The starting design is an 88-residue helical minibinder that lays its first, second and fourth helices against a mostly helical patch at the N-terminus of a bacterial cyclopropane-fatty-acyl-phospholipid synthase. All structures and binding outcomes here are computed predictions, and none has been measured in an experiment.

Target: MNASSRVLDWVEQGFVPDTVIRSGIRRLCEARLKELRADEIELASEAIEKFVRQMSRAAVAPVPHLANQQHYEVPPAFFALVLGPHRKYSSAWWPAGIDSLHDAEAAALAATCERAGLADGQDILELGCGWGSLTLWMARHYPRSRVTAVSNSGPQRDYILGEARRRGFANVEVLTADMNTFAASRSYDRIVSVEMFEHMRNWRELFARVHDWLRPGGRFFMHVFCHRSVPYAFIDAGPSDWMSRHFFSGGMMPSDELALHFQEDLRCIRRWRWDGTHYRRTANAWLANLDARREQALAVLAATYGEDAAQQWLQRWRIFFMACAEMFGYREGREWWVSHHLFERPVR

Starting design: GLQEEIIKFFEKLVKFLSDTVKNVKEEGDSDDDIKLVENFVSFFKGLLAQSQKDDFTLEKLEEKYIELYNKLPQKRGFYEASYDFLFL

In silico complex, binder last:
């Protein structure tokens, strides 16, 4: 009779109060930090070099559909209940004076465009697009730009194209492609990626391709969540790896500086950070929306997973948002956060 | 035996919940949330003490469960799930 295993079952059944769940998540964060041994600085260099070598031997997308199955082939109606009005399924930004998820989504989209150096009249490629929050934002604010988004999800493409048509945007193209095989038919002034690289493995190959898709002097903007210092794969090795099992199979947690190991083709020219409290606040806002619309969410989940599984899946999504909030909020956002990188293709 | 398995279960559960009380206090959770977890600890400590008695039976443990449950200021699914696991 194992109390820990039994309590985990009750957590998924919705019997455990959120306070207990969140405290347990914080202990798992503490245990992860001990496992990573981030303070052993003499060993860290070799561990990071080993991780980079392993990435460089992998496929670009070792499990190309799994992120979609876990996150984006869930019903669009579910995300309509949970996300803000821009449908941004990634960290929003909460600078002083921002008090709603809607405004935080807009602030993040605007900051992304500014940091990426986007301007009207450019050819813009978006790598991974979710439900099109940035895609549609760019189409609206840069009507003379040609916006191309890449997704391996038919439902995402259909949603984005439908919204573009409804809003009167003529400057949006969505390509359905697997990142392992995607090849651009043209060059771009700007390439942007928001929370896609965490689902990829061979960043060396992917950066080489991004170089080839950029015009000389073109720029690539990358937004990833990260750990302060140590990259790690999401591994399902036992009961304590519940997050990996249900939400992050095949992904990884980058470190803040991991991308700097891949500058053979593109040069990093600028970096920014949002501390983890922004993602904490975002995830808590998603959870608040889910809880406020619980009955509608149950109906959507029942239609997808069956009546018998709907409550369990509701609770799994609630736990996922709590886990995101607690991890990124850990040490007031100074342990896990969002890293922004701006890279440039040389003119020559 | 069964008594020893039940004692181990309650010992681990009480330790988990006691650690949770410490953590939520240190992290400044609301007084209501702290009290909620303190009530879990008190309840399962009472069951642990009953399970350790020399005249242990499942029937006596169930009687103690019902006694403590009826005194709770607020019923929660966590209590009922533990009852079902132990007695059903």
């Amino acid at each position: 009779m194992n109390a820990s295993s039994r309590v985990l079952d009750w957590v998924e059944q919705g019997f455990v109060p959120d306070t207990v769940i969140r405290s347990g998540i914080r202990r798992l964060c503490e245990a992860r930090l001990k496992e990573l041994r981030a303070d052993e600085i003499e060993l860290a260099s070799e561990a990071i070099e080993k991780f980079v070598r392993q990435m460089s031997r992998a496929a670009v997308a070792p499990v190309p559909h799994l992120a979609n199955q876990q996150h984006y082939e869930v019903p669009p109606a579910f995300f309509a209940l949970v996300l803000g009005p821009h449908r941004k399924y990634s960290s929003a930004w909460w600078p002083a004076g921002i008090d709603s998820l809607h405004d935080a989504e807009a602030a993040a989209l605007a900051a992304t465009c500014e940091r990426a150096g986007l301007a009207d009249g450019q050819d813009i490629l978006e790598l991974g697009c979710g439900w099109g929050s940035l895609t549609l934002w760019m189409a609206r604010h840069y009507p003379r730009s040609r916006v191309t988004a890449v997704s391996n999800s038919g439902p995402q493409r259909d949603y984005i194209l439908g919204e573009a048509r409804r809003r009167g945007f003529a400057n949006v193209e969505v390509l359905t492609a697997d990142m392992n095989t995607f090849a651009a038919s043209r060059s771009y002034d700007r390439i942007v990626s928001v929370e896609m690289f965490e689902h990829m493995r061979n960043w060396r190959e992917l950066f080489a391709r991004v170089h080839d898709w950029l015009r000389p002097g073109g720029r690539f903007f990358m937004h990833v969540f990260c750990h302060r210092s140590v990259p790690y794969a999401f591994i399902d090795a036992g009961p304590s790896d519940w997050m990996s099992r249900h939400f992050f199979s095949g992904g990884m947690m980058p470190s803040d500086e991991l991308a700097l190991h891949f500058q053979e083709d593109l040069r990093c020219i600028r970096r920014w950070r949002w501390d983890g409290t922004h993602y904490r606040r975002t995830a808590n806002a998603w959870l608040a929306n889910l809880d406020a619309r619980r009955e509608q969410a149950l109906a959507v989940l029942a239609a997808t997973y069956g009546e018998d599984a709907a409550q369990q899946w509701l609770q799994r999504w609630r736990i996922f948002f709590m886990a995101c909030a607690e991890m990124f909020g850990y040490r007031e956002g100074r342990e896990w956060w969002v890293s922004h990188h701006l890279f440039e293709r040389p003119v020559r | 035996g069964l008594q020893e398995e039940i004692i181990k279960f309650f010992e681990k559960l009480v330790k988990f919940l006691s650690d949770t009380v410490k953590n939520v206090k240190e992290e400044g959770d609301s007084d209501d949330d702290i009290k909620l977890v303190e009530n879990f600890v008190s309840f399962f400590k009472g069951l642990l003490a009953q399970s350790q008695k020399d005249d242990f039976t499942l029937e006596k443990l169930e009687e103690k469960y019902i006694e403590l449950y009826n005194k709770l200021p607020q019923k929660r699914g966590f209590y009922e799930a533990s009852y079902d696991f132990l007695f059903l």

Binder helix 1 runs from target M1 and A3 to target R26 and R27. Helix 2 meets target P17 and T19, while helix 4 gathers around target W10. Each mutant is built on and compared with the template, the best design so far.

Does A81->I hurt binding? Yes, it is predicted to. Binder A81, in helix 4, nestles against target W10 and F15, and with isoleucine the binder cannot be placed reliably. A branched side chain probably lacks room beside those rings, so alanine stays.

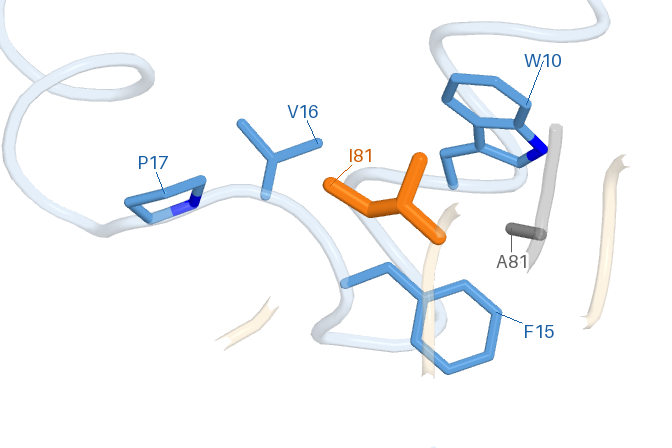
A81->I beside target W10, F15, V16 and P17, with the old side chain gray, the new one orange and target residues blue. The close-ups each come from a single predicted structure, whose polar contacts are dashed; the description keeps to bonds found in a majority of the models.

What does E27->Y/S82->L do to the strength of the complex? It strengthens the modelled complex. In helix 1, binder Y27 gives up glutamate's salt bridge to target R26 but still lies against it. In helix 4, L82 touches target W10 as serine did, with a greasier side chain. Binder D29 now supplies a salt bridge to R26, and binder N23 reaches target S23 and R26, while binder F78 loses links to target F15 and V16. Neither change can be credited alone, and both enter the template.

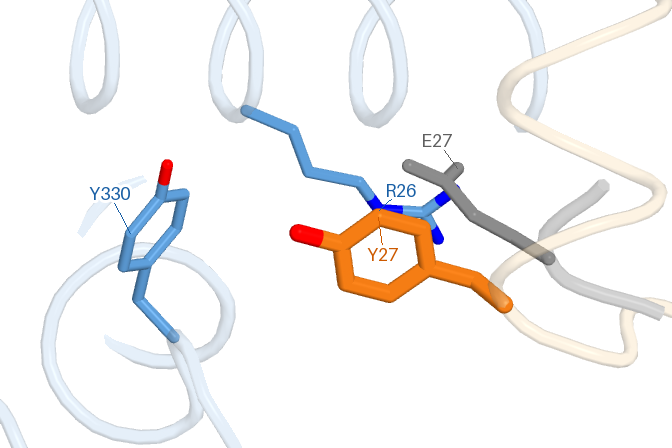
E27->Y with target R26 and Y330.

How should D33->L rank against the template? Far below it in predicted binding. Binder D33, in helix 2, rests against target T19, and the mutant finds no dependable placement. Leucine cannot accept a hydrogen bond from threonine, which may make it a poor partner here. The change is dropped.

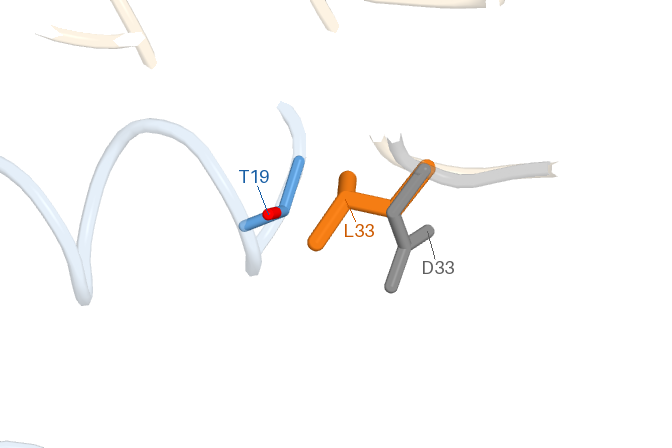
D33->L laid onto the template's pose, near target T19.

Does F16->Y leave affinity as it was? No, predicted affinity increases. This helix 1 residue keeps its contact and backbone hydrogen bond with target R27 and adds a further hydrogen bond to it, plausibly the source of the gain. It leaves target V20, which binder F40 now covers. Y16 is carried forward.

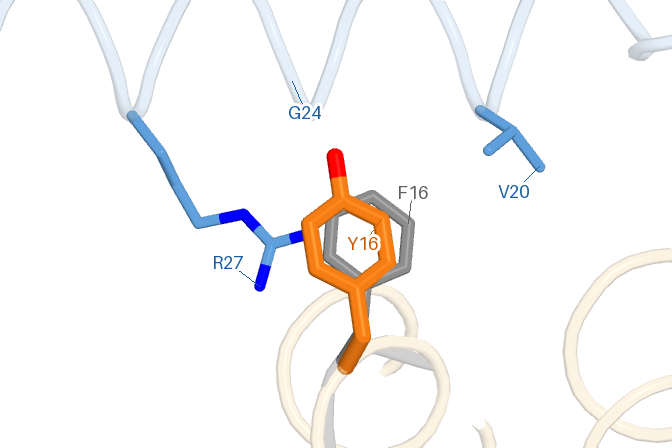
F16->Y among target V20, G24 and R27.

Is Y16->F/D54->E likely to harm binding? Yes, harm is predicted. Binder F16 returns to target V20 and forfeits the added hydrogen bond to target R27. Binder position 54, in a loop, has no lasting contact in either form, so undoing the tyrosine is the likely cause. The template stands.

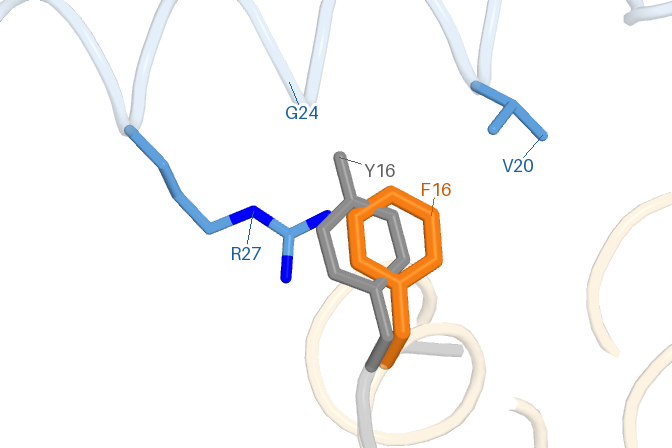
Y16->F among target V20, G24 and R27.

Is the F40->M mutant going to bind worse? No, it is expected to bind better. Binder F40, in helix 2, presses on target P17 and V20, whereas methionine only grazes them. The contacts do not explain the gain, though a flexible chain may be easier to accommodate. M40 joins the template.

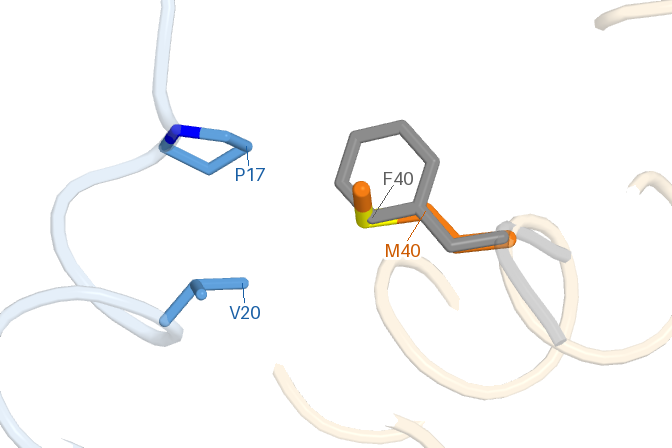
F40->M beside target P17 and V20.

Does D33->L hurt binding in this newer template? Yes, predicted binding suffers badly. Binder D33 here both touches and hydrogen-bonds to target T19, and leucine again leaves the binding arrangement uncertain. The repeat suggests that this spot needs polarity, and aspartate remains.

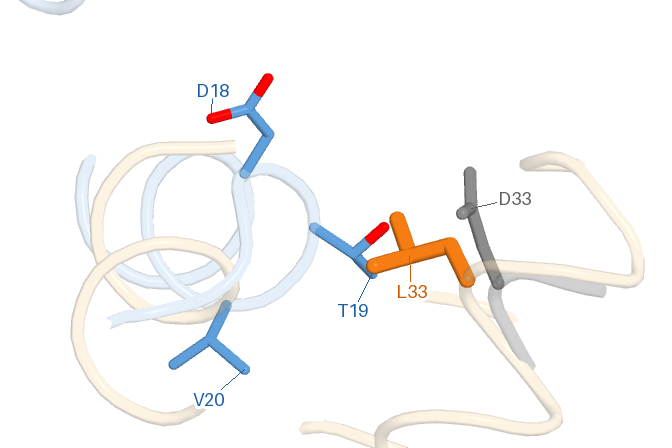
D33->L laid onto the template's pose, near target D18, T19 and V20.

What does F9->Q/V24->A do to the strength of the complex? It greatly weakens the predicted complex. Both changes strip hydrophobic surface from helix 1: binder Q9 loses the ring's contact with target A3, and A24 only brushes target T19, where valine fitted closely. Hydrogen bonds from binder N23 to target S23 and from binder D33 to target T19 also vanish, although some packing appears nearby. Either change could be responsible, and neither is kept.

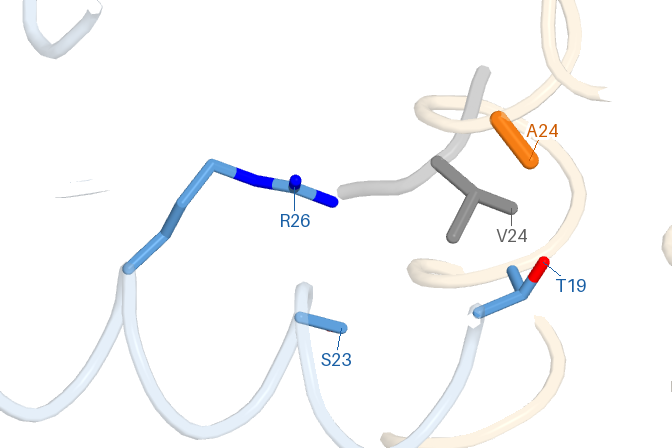
V24->A with target T19, S23 and R26.

Where should E5->S rank against the template? About level in computed binding. Neither glutamate nor serine at this helix 1 position holds a steady contact with the target, which fits the indifference. The template keeps E5.

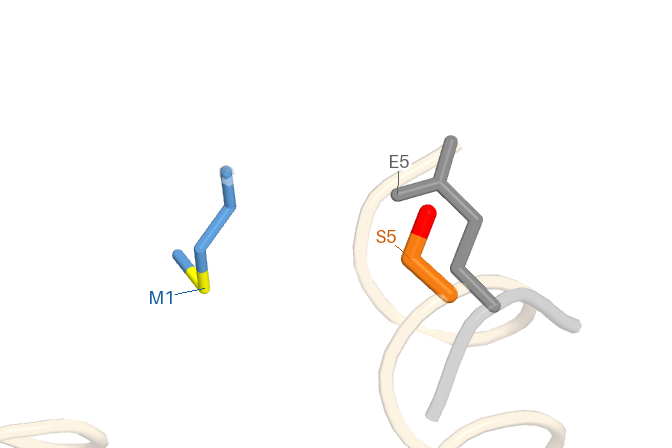
E5->S near target M1.

Does Y16->Q leave affinity intact? No, predicted affinity drops sharply. Binder Y16 lies along target R27 and hydrogen-bonds to it, while the glutamine mutant yields no trustworthy complex. Glutamine can form hydrogen bonds too, so the aromatic ring seems to matter, with tyrosine's hydroxyl a bonus. Y16 stays.

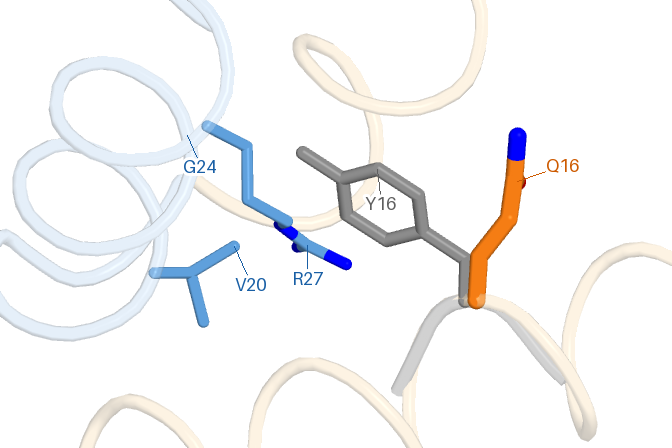
Y16->Q laid onto the template's pose, among target V20, G24 and R27.

Is R76->N likely to be harmful? No, it is predicted to benefit binding. This binder loop residue contacts target P17 before and after. Nearby, binder F78 trades packing against target F15 for a backbone hydrogen bond to it, while binder V24 loosens from target T19. The shorter, uncharged side chain may let the neighboring backbone settle better. N76 is adopted.

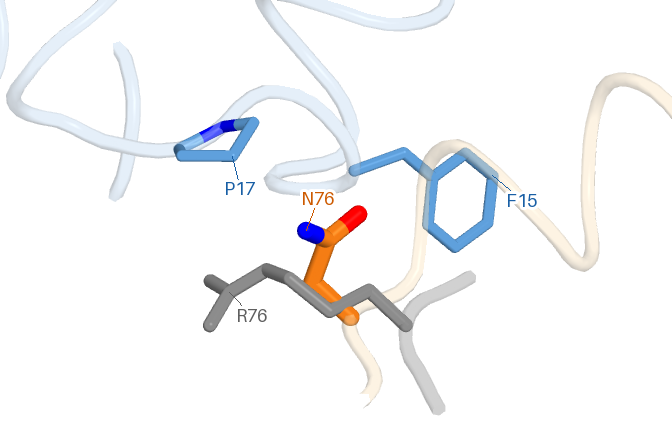
R76->N beside target F15 and P17.

Is the E5->S/D29->Q mutant going to bind worse? Yes, far worse by prediction. Binder position 5 loses only a glancing touch on target M1, but loop residue 29 exchanges its salt bridge with target R26 for a hydrogen bond. Since E5->S alone is neutral on an earlier template, the lost charge pair is the likelier cause. Both changes are discarded.

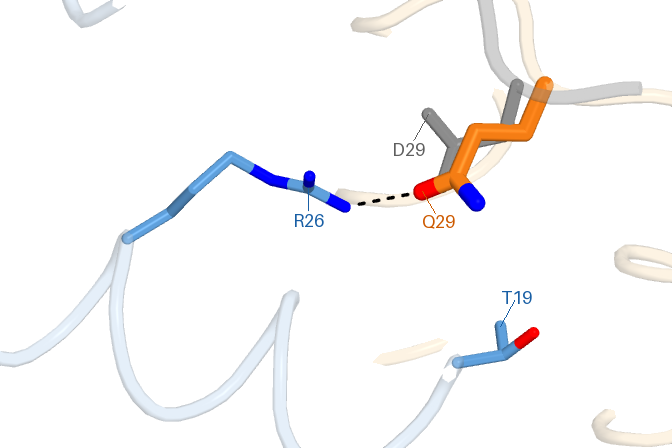
D29->Q with target T19 and R26.

Does K12->Y/V24->Q hurt binding? No, it helps in the prediction. In helix 1, binder K12 has no steady partner, whereas tyrosine's broad ring covers target A3 and S4. Binder Q24 replaces valine's faint contacts with a hydrogen bond to target T19, as binder D33 loses its own. Binder F9, L17 and F78 gain contact with target W10, V20 and V16 respectively, while binder L82 leaves W10. The contributions cannot be separated, and both changes pass into the template.

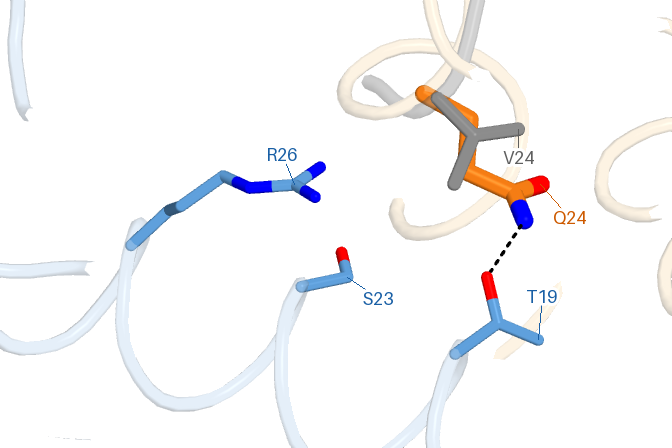
V24->Q with target T19, S23 and R26.

What does F85->L do to the strength of the complex? It weakens the modelled complex severely. Binder F85, in helix 4, spans target M1, R6 and W10. Leucine no longer reaches M1, and binder F9 slips off W10, although binder L82 returns to it. This surface apparently calls for a broad ring, so F85 is retained.

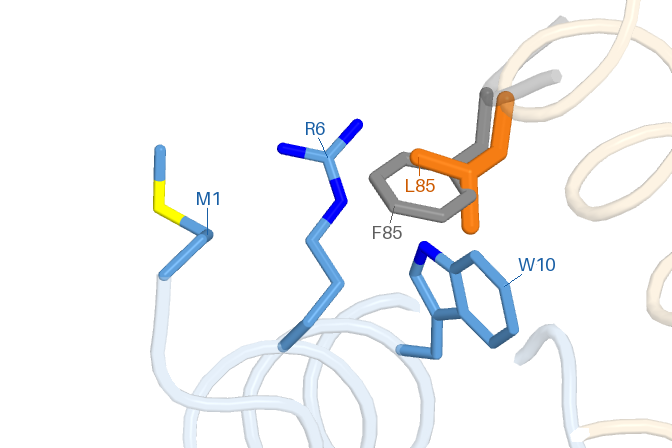
F85->L among target M1, R6 and W10.

How should L17->M/D29->H rank against the template? Far below it in expected binding. Binder position 17, in helix 1, touches target V20 either way. Binder H29 hydrogen-bonds to target T19 and R26 but lacks aspartate's salt bridge. That echoes the glutamine mutant and points to the charge, though methionine may share the blame. Neither change is taken up.

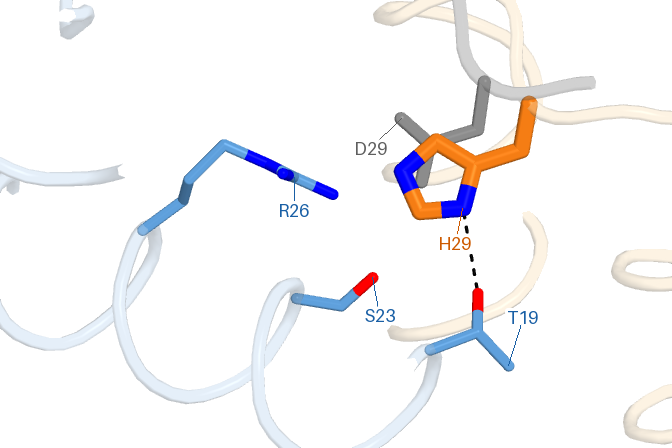
D29->H with target T19, S23 and R26.

Does F85->W leave affinity intact? Yes, predicted affinity is about the same. Binder W85 reaches target M1, R6 and W10 just as phenylalanine does, and binder L82 regains W10. Either aromatic appears to cover what leucine cannot, and with no clear advantage, the template keeps F85.

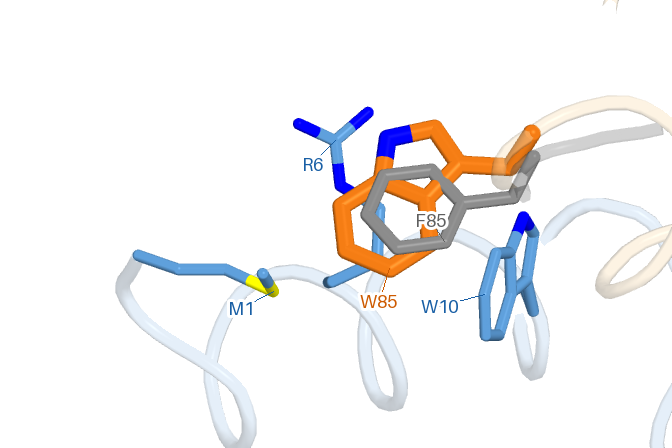
F85->W among target M1, R6 and W10.

The best design overall carries K12->Y/F16->Y/V24->Q/E27->Y/F40->M/R76->N/S82->L and is predicted to bind far better than the start, with a confidently modelled interface.

Final design: GLQEEIIKFFEYLVKYLSDTVKNQKEYGDSDDDIKLVENMVSFFKGLLAQSQKDDFTLEKLEEKYIELYNKLPQKNGFYEALYDFLFL

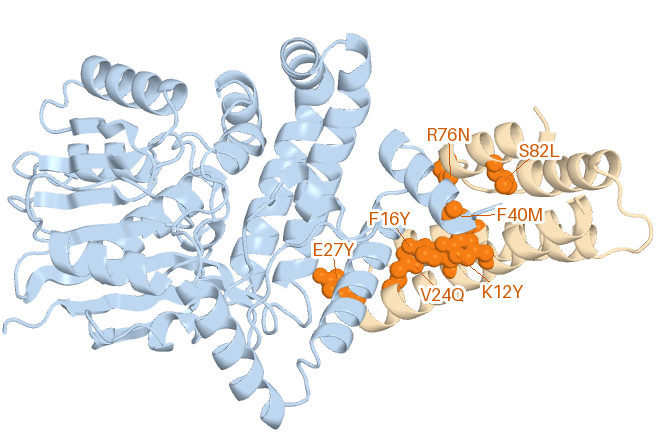
The whole final complex, with the target pale blue, the binder pale orange and side chains that differ from the start as orange spheres.

Against this target, the predictions favor aromatic cover for the stretch from target M1 to W10: binder F9, Y12 and F78, with phenylalanine or tryptophan at 85 and a small residue at 81. Beside target P17, they prefer binder methionine at 40 and asparagine at 76 to the larger originals.

Toward the polar end of the site, they favor binder tyrosine at 16 against target R27, a negative charge at 29 facing target R26, and aspartate at 33 beside target T19. Binder N23, Q24 and Y27 complete that network, although Q24 and Y27, like Y12, are supported only as parts of paired changes. The predictions argue against bulk at binder position 81, leucine at 33 and loss of the ring at 16 or 85, and, less directly, against losing the ring at 9 or neutralizing 29.